Mutating a minibinder against a TraB/GumN family protein

The target is a TraB/GumN family protein from Eubacteriales, possibly a single domain of it. Its binding site is built from helices and their connecting loops, and mixes hydrophobic patches with polar and charged side chains.

Target sequence: MIFIFIFISKSNSKNTAQGFYWEAKKDNKSIYLIGTIHVSKKEVNFLNDNLKYILDNTQALATETNSKDMDPEFLKSIDSKKFLTKGELKDFLTDEEKNQLDEILKYFNLEYSDVSNLSIFGLNSLILQEIDSIDELDDEGLDMYLENQYKRADKDTVSLETLYDTEGLIKELLGGTKFLNIKDIKDEINNRKIFIDEFKDGNELFFENNFKNGIKEVDAETYNLSIKDRNKNMANKINSLFKENKNYAVAIGIGHFVGDDSVLSYLENLGYRITKLDK

The starting binder has 94 residues and four helices: MSEIQGMSPKQLAQMAVNYLNKVEELAKEDTPEARERIILIAIVVALLVMMVIARSIRHDPEKAEFGEKILDALFNLLDDDMRKELQEKLEELL

Here is the predicted structure of the unmutated complex.
Amino acid sequence: MIFIFIFISKSNSKNTAQGFYWEAKKDNKSIYLIGTIHVSKKEVNFLNDNLKYILDNTQALATETNSKDMDPEFLKSIDSKKFLTKGELKDFLTDEEKNQLDEILKYFNLEYSDVSNLSIFGLNSLILQEIDSIDELDDEGLDMYLENQYKRADKDTVSLETLYDTEGLIKELLGGTKFLNIKDIKDEINNRKIFIDEFKDGNELFFENNFKNGIKEVDAETYNLSIKDRNKNMANKINSLFKENKNYAVAIGIGHFVGDDSVLSYLENLGYRITKLDK
Amino acid sequence: MSEIQGMSPKQLAQMAVNYLNKVEELAKEDTPEARERIILIAIVVALLVMMVIARSIRHDPEKAEFGEKILDALFNLLDDDMRKELQEKLEELL
């Protein structure tokens, strides 16, 4: 009964996303690869024939991260929040950045008191969440959709257990210490809308070109640590999951499946035949 | 950088917990090398927690509170000298 209702609801949506799906085959066994996005629109339906096939033919989902709740009762309260908030945000801004901040606060209907104790890093993080909360963009992405679907089906969910190189991760996170002006914010909002639409259309060329453009200003050390080595480690962990006695779906950000040093390329080097899934 | 910035508060909190667990493992070692590694990982946990709190405080106060508990757990694993070093490095970086 419930499954029939779900199929009827899916078939009535005209905003079904095509997305990105591959089969990695070796020794007459398959593992399925899903390119994800982290945000979406309410009207987007992720459940297409490819995803239905994967859901029906796998017993476990592997994602980049998978939560396990900490037990908060063993944690002693320390007012560590004071440690992270020192000084006044405006004291760290130029006069132009102060003017831009006023414009940003007006744009998101925020008061200065909402941000006054944040660093630029904290401000940028808050603003990115306000962007994610814009009504057109206010829905879960494919990665969270999949995690929920597998949990509801009482199927295993596991992490690829990929830890970033610590120094490389710090360097990447500190990119968030540069003040974002209102133009940067509006560009990010527009780029997210474009990403969702191109994902719906399954436009592989767009994501390849976006990746190529995105790495133009990335130095070789950062590229190696954040992209190349990470993709290689993911492929090796996927290969380990392949050896287990269950069929896995692997859902990771679409950016891992594009470029010359993609997870797909490393899986081919490990002996997999990669084909686009077309069901 | 956009992949980490695109992560939800839940995903960022999970990363923070994973790194916090690494600090706990290293805290059992009593060597200068382990202490240096703990400081680097503590920087990561602190930055991820700042993102969780900043992203959650207006729309999901319970998630922001969970981020604060992760930070408290981190500080409980650090002695006073390590806490001072963490603060100094974060001030330099931010």

Every structure and outcome here is computed: a modelled interface, rather than an experiment, decides how each mutant fares. Each mutant is made from, and compared with, the best design so far, called the reference. Mutation positions always refer to the binder.

Mutant 1. Changing D to L at position 72, in helix 3, sends computed binding far down. The aspartate hydrogen-bonds to target S80 and lies against S77 and I78. Leucine cannot make that bond, so this spot probably needs a polar group, though the mutant gives no reliable complex to inspect.

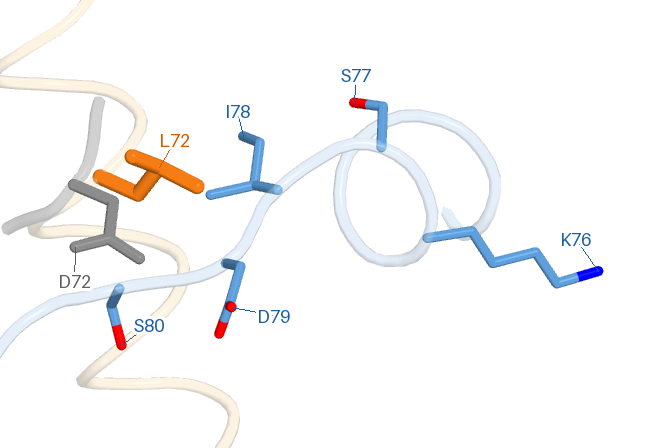
D to L at position 72 near target S77, I78 and S80, with the old side chain gray, the new one orange and target residues blue. Dashes in these pictures mark polar contacts in a single prediction; the text goes by what most predictions agree on, which may be fewer bonds.

Mutant 2. E to K at position 3, in the opening loop, makes a poorer predicted binder. The glutamate forms a salt bridge with target R230 and a hydrogen bond with H256, despite sitting near the like charge of E64. Lysine pairs with target E64, touches H38 and keeps the H256 bond, but gives up R230. The old salt bridge appears to be worth more than the new one.

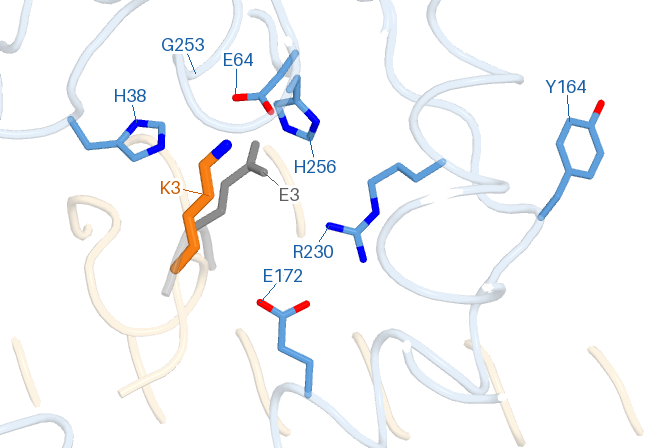
E to K at position 3, with target H38, E64, R230 and H256.

Mutant 3. With P to S at position 9, F to I at position 75 and L to M at position 94, computed binding goes down. The proline only grazes target Q129, and serine makes no lasting contact. Isoleucine in helix 3 keeps target F83 but trades S80 for I78, while the terminal methionine rests on target F121 as leucine does. These modest shifts do not single out a cause.

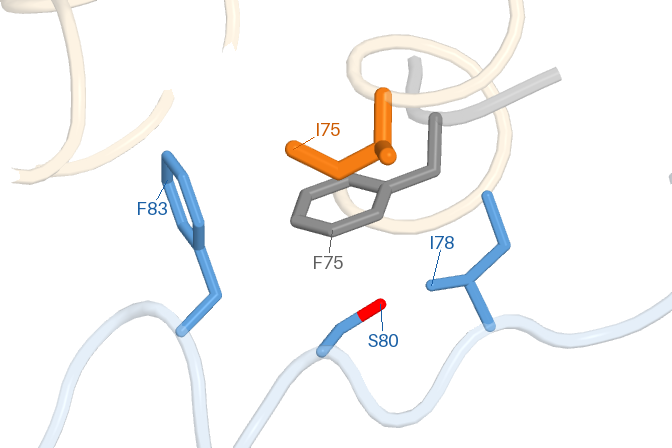
F to I at position 75, with target I78, S80 and F83.

Mutant 4. M to Y at position 15, in helix 1, gives a poorer predicted binder. Methionine fits against target Y164 and L169; tyrosine keeps Y164 but reaches T65 in place of L169. Farther off, binder E68 loses its salt bridge to target K81. A flexible, nonpolar chain may suit this patch better than a rigid ring with a hydroxyl.

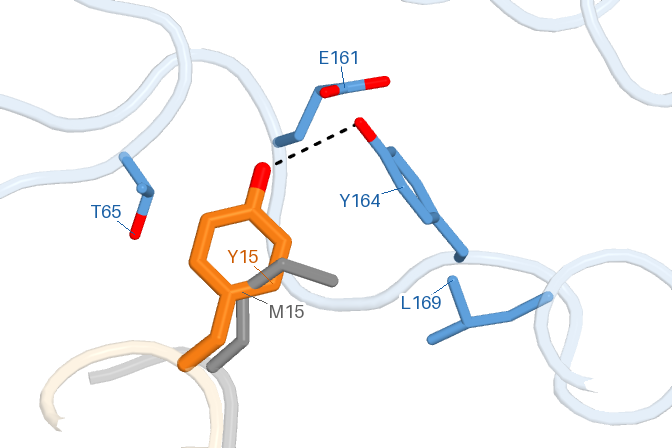
M to Y at position 15, with target T65, Y164 and L169.

Mutant 5. L to Y at position 47, E to N at position 68 and L to R at position 71 together lower computed binding sharply. In the reference, binder L47 sits against target F121 and L173, binder E68 pairs with target K81, and binder L71 covers target S80 and L84. The mutant has no dependable placement. Added bulk, a lost salt bridge and a charge on a hydrophobic contact are all plausible causes.

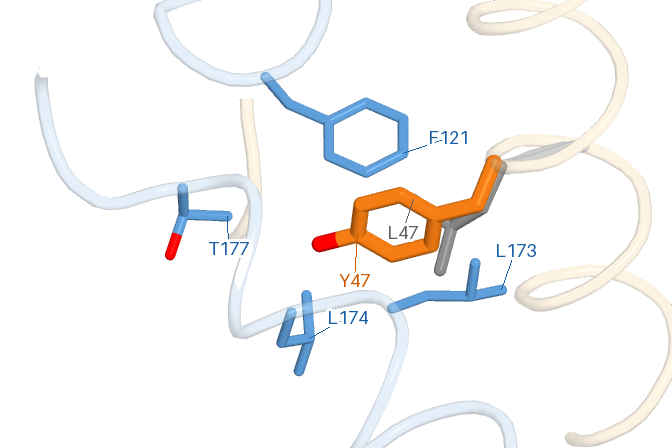
L to Y at position 47, with the mutant laid onto the reference's pose beside target F121, L173 and L174.

Mutant 6. E to R at position 3 yields a far poorer predicted binder. Like lysine, arginine pairs with target E64, but it also brings its charge close to R230 and loses the hydrogen bond to H256. Those extra costs may explain the steeper fall. Both basic replacements suggest that this position prefers an acid.

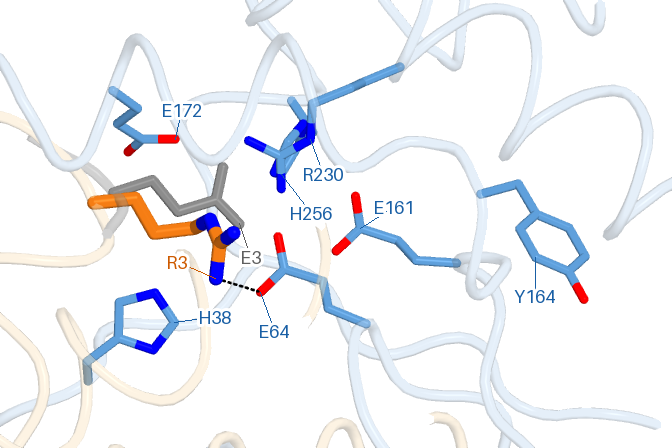
E to R at position 3, with target E64, R230 and H256.

Mutant 7. After H to L at position 59, in the loop following helix 2, computed binding goes down steeply. Histidine hydrogen-bonds to target E130, whereas leucine merely leans on Q129. The neighbouring binder R58 also loses its salt bridge to target D114. This acidic patch seems to need polar partners.

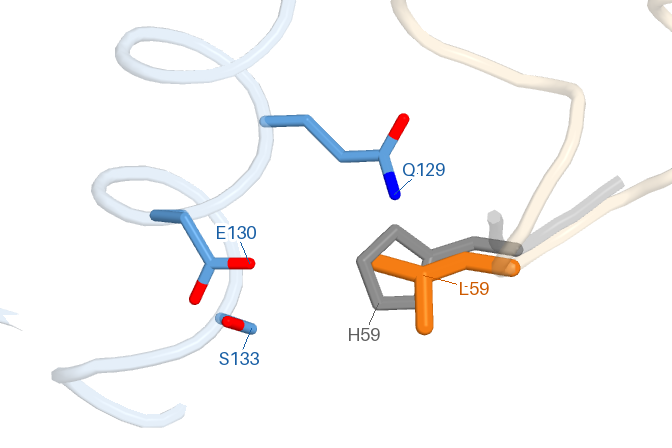
H to L at position 59, with target Q129, E130 and S133.

Mutant 8. Combining F to W at position 75, N to R at position 76 and L to F at position 94 produces a much poorer predicted binder. The original residues touch target S80 and F83, I78, and F121, respectively. All three replacements are larger, so crowding is a reasonable guess, but the modelled complex is too uncertain to show it.

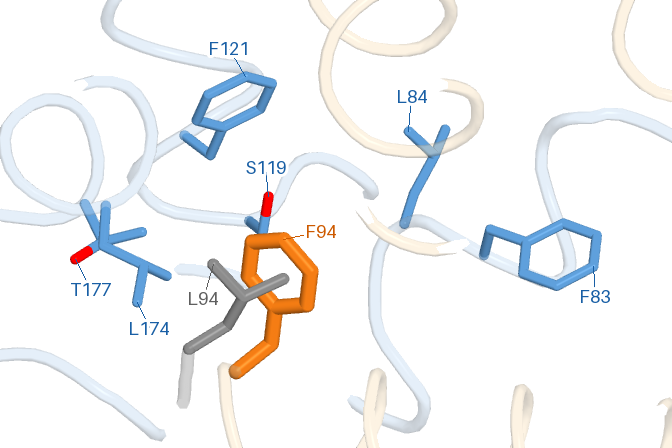
L to F at position 94, with target F83, L84, F121 and L174.

Mutant 9. For M to A at position 1, V to S at position 17 and A to R at position 54, computed binding goes far down. In the reference, binder M1 has no stable contact, V17 meets target M70, and A54 in helix 2 lies close against target G122 and S125. Arginine may not fit there, and serine offers the methionine less nonpolar surface. With no trustworthy pose, neither explanation can be checked.

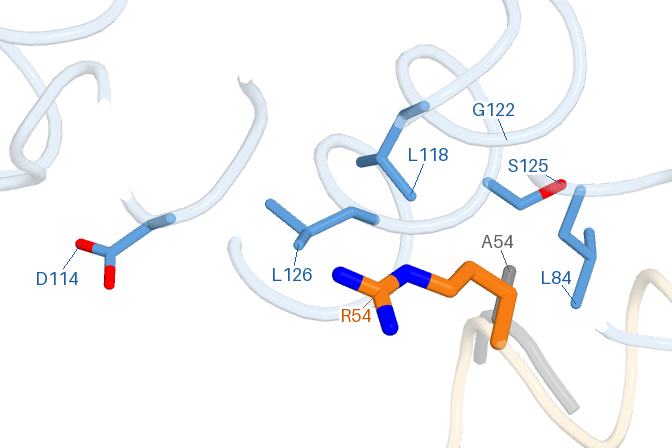
A to R at position 54, with target G122, S125 and L126.

Mutant 10. S to K at position 8, R to F at position 58 and I to N at position 70 add up to a far poorer predicted binder. Binder S8 and I70 have little contact with the target, but R58 bridges target D114 and E130 while lying along L110 and L126. The mutant's placement is unresolved. Losing both salt bridges could matter, as could disturbing helix 3 with an asparagine.

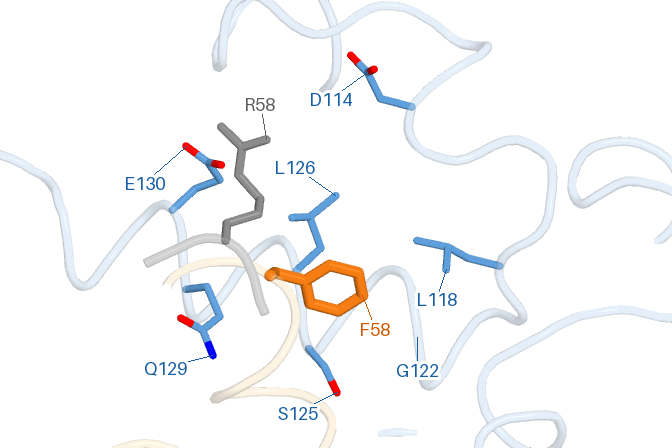
R to F at position 58, with target D114, L126 and E130.

Mutant 11. With F to L at position 75, computed binding goes up. Leucine retains the phenylalanine's contacts with target S80 and F83 and adds I78. Shape may matter more than size here: the earlier isoleucine misses S80, although other mutations accompany it. This mutant becomes the reference.

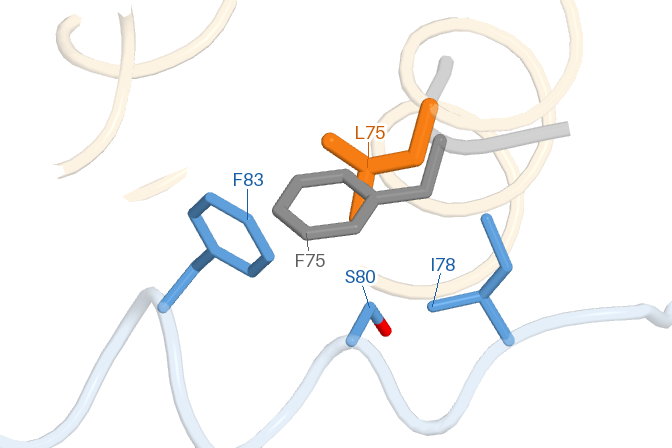
F to L at position 75, with target I78, S80 and F83.

Mutant 12. N to S at position 18, L to M at position 47 and R to K at position 55 make a better predicted binder. Position 18 still only brushes target L163, and methionine keeps the leucine's contacts with target F121 and L173. Lysine stays against target S125 and Q129 but lacks the arginine's hydrogen bond to Q129 and salt bridge to D132. The contacts do not explain the gain, and all three mutations carry forward together.

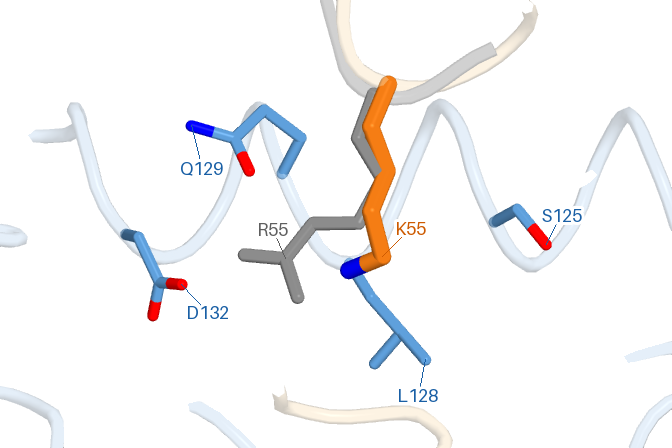
R to K at position 55, with target S125, Q129 and D132.

Mutant 13. Computed binding goes up with I to V at position 4, M to Q at position 50 and R to Q at position 83. Valine keeps target Y164 and L169 and exchanges E172 for the hydrophobic L173. Binder Q50 gives up the methionine's contact with target L84, but keeps F121, adds G122 and hydrogen-bonds to S119. Position 83 remains at the fringe. The new bond may help, though no mutation is tested alone, and all three enter the reference.

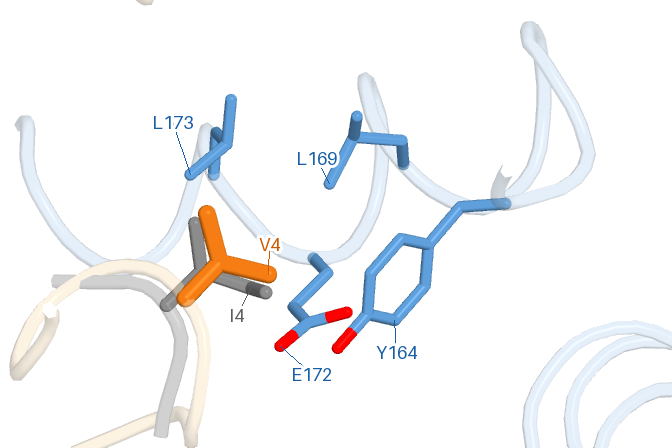
I to V at position 4, with target Y164, L169, E172 and L173.

Mutant 14. K to E at position 55 leaves a poorer predicted binder. Both side chains lie against target S125 and Q129, but elsewhere binder K10 loses its salt bridge to target E147, and binder Q14 its hydrogen bond to target T65. Since arginine here can reach target D132, an acid may be unwelcome in this neighbourhood.

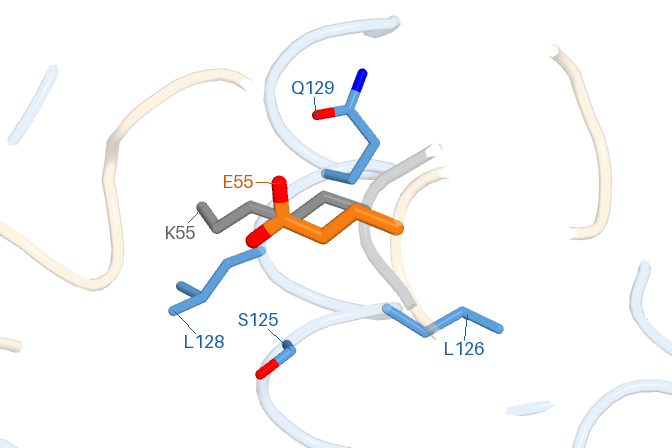
K to E at position 55, with target S125, L128 and Q129.

Mutant 15. When R to F at position 58 is made alone, computed binding goes down. The ring settles against target L110, D114 and L126, but the salt bridges to D114 and E130 disappear. Hydrophobic packing apparently cannot replace the charge pairing.

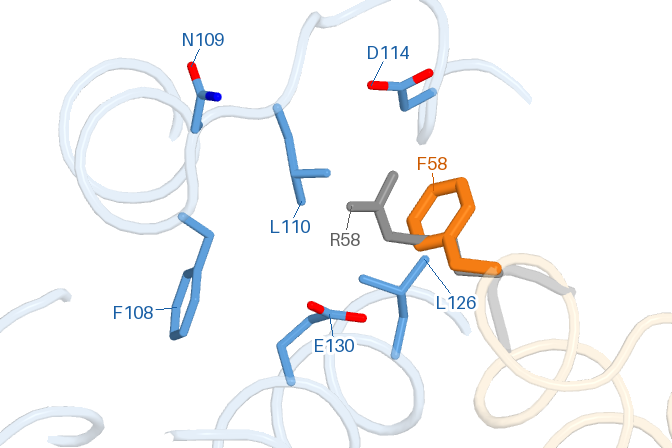
R to F at position 58, with target L110, D114, L126 and E130.

Mutant 16. A to G at position 54, R to E at position 58 and L to I at position 93 result in a poorer predicted binder. Glycine scarcely reaches target G122 and L126, which alanine covers. Glutamate forfeits both salt bridges and faces the like charge of target D114, while isoleucine preserves the contact with target L174. The charge reversal is a likely contributor, but it is not isolated.

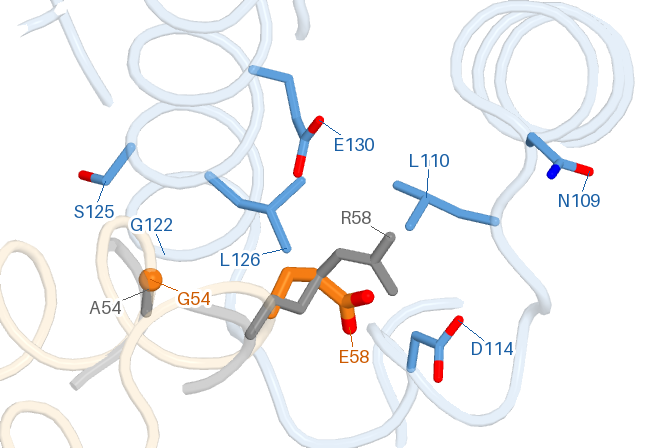
R to E at position 58 and A to G at position 54, with target D114, G122, L126 and E130.

The best design is mutant 13, a far better predicted binder than the start, with a confidently modelled interface. It carries the seven mutations from mutants 11, 12 and 13.

Final sequence: MSEVQGMSPKQLAQMAVSYLNKVEELAKEDTPEARERIILIAIVVAMLVQMVIAKSIRHDPEKAEFGEKILDALLNLLDDDMQKELQEKLEELL

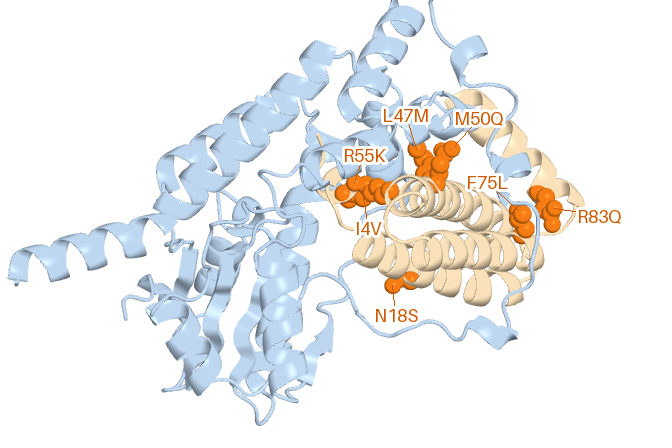
The whole final complex, with the target pale blue, the binder pale orange and side chains that differ from the start as orange spheres.

Against this target, the predictions favor moderately sized hydrophobic side chains on the nonpolar patches. Binder V4, M15, Y19, I43, V44 and M47 cover the stretch from target L163 to L174, while binder M47, M51 and L94 meet target F121. Leucine at position 75 suits target I78 and F83. Alanine at position 54 and glutamine at position 50, beside target G122 and S119, also fit, though the evidence for each comes from combined mutations.

Around these patches, the predictions favor specific polar partners: an acid at position 3 near target R230 and H256, aspartate at 72 near target S80, arginine at 58 between target D114 and E130, histidine at 59 for target E130, and a basic residue at 55. They disfavor reversing those charges, replacing the polar partners with hydrophobic residues, and putting tyrosine at position 15. More tentatively, they also disfavor added bulk at positions 47, 54, 75 and 94.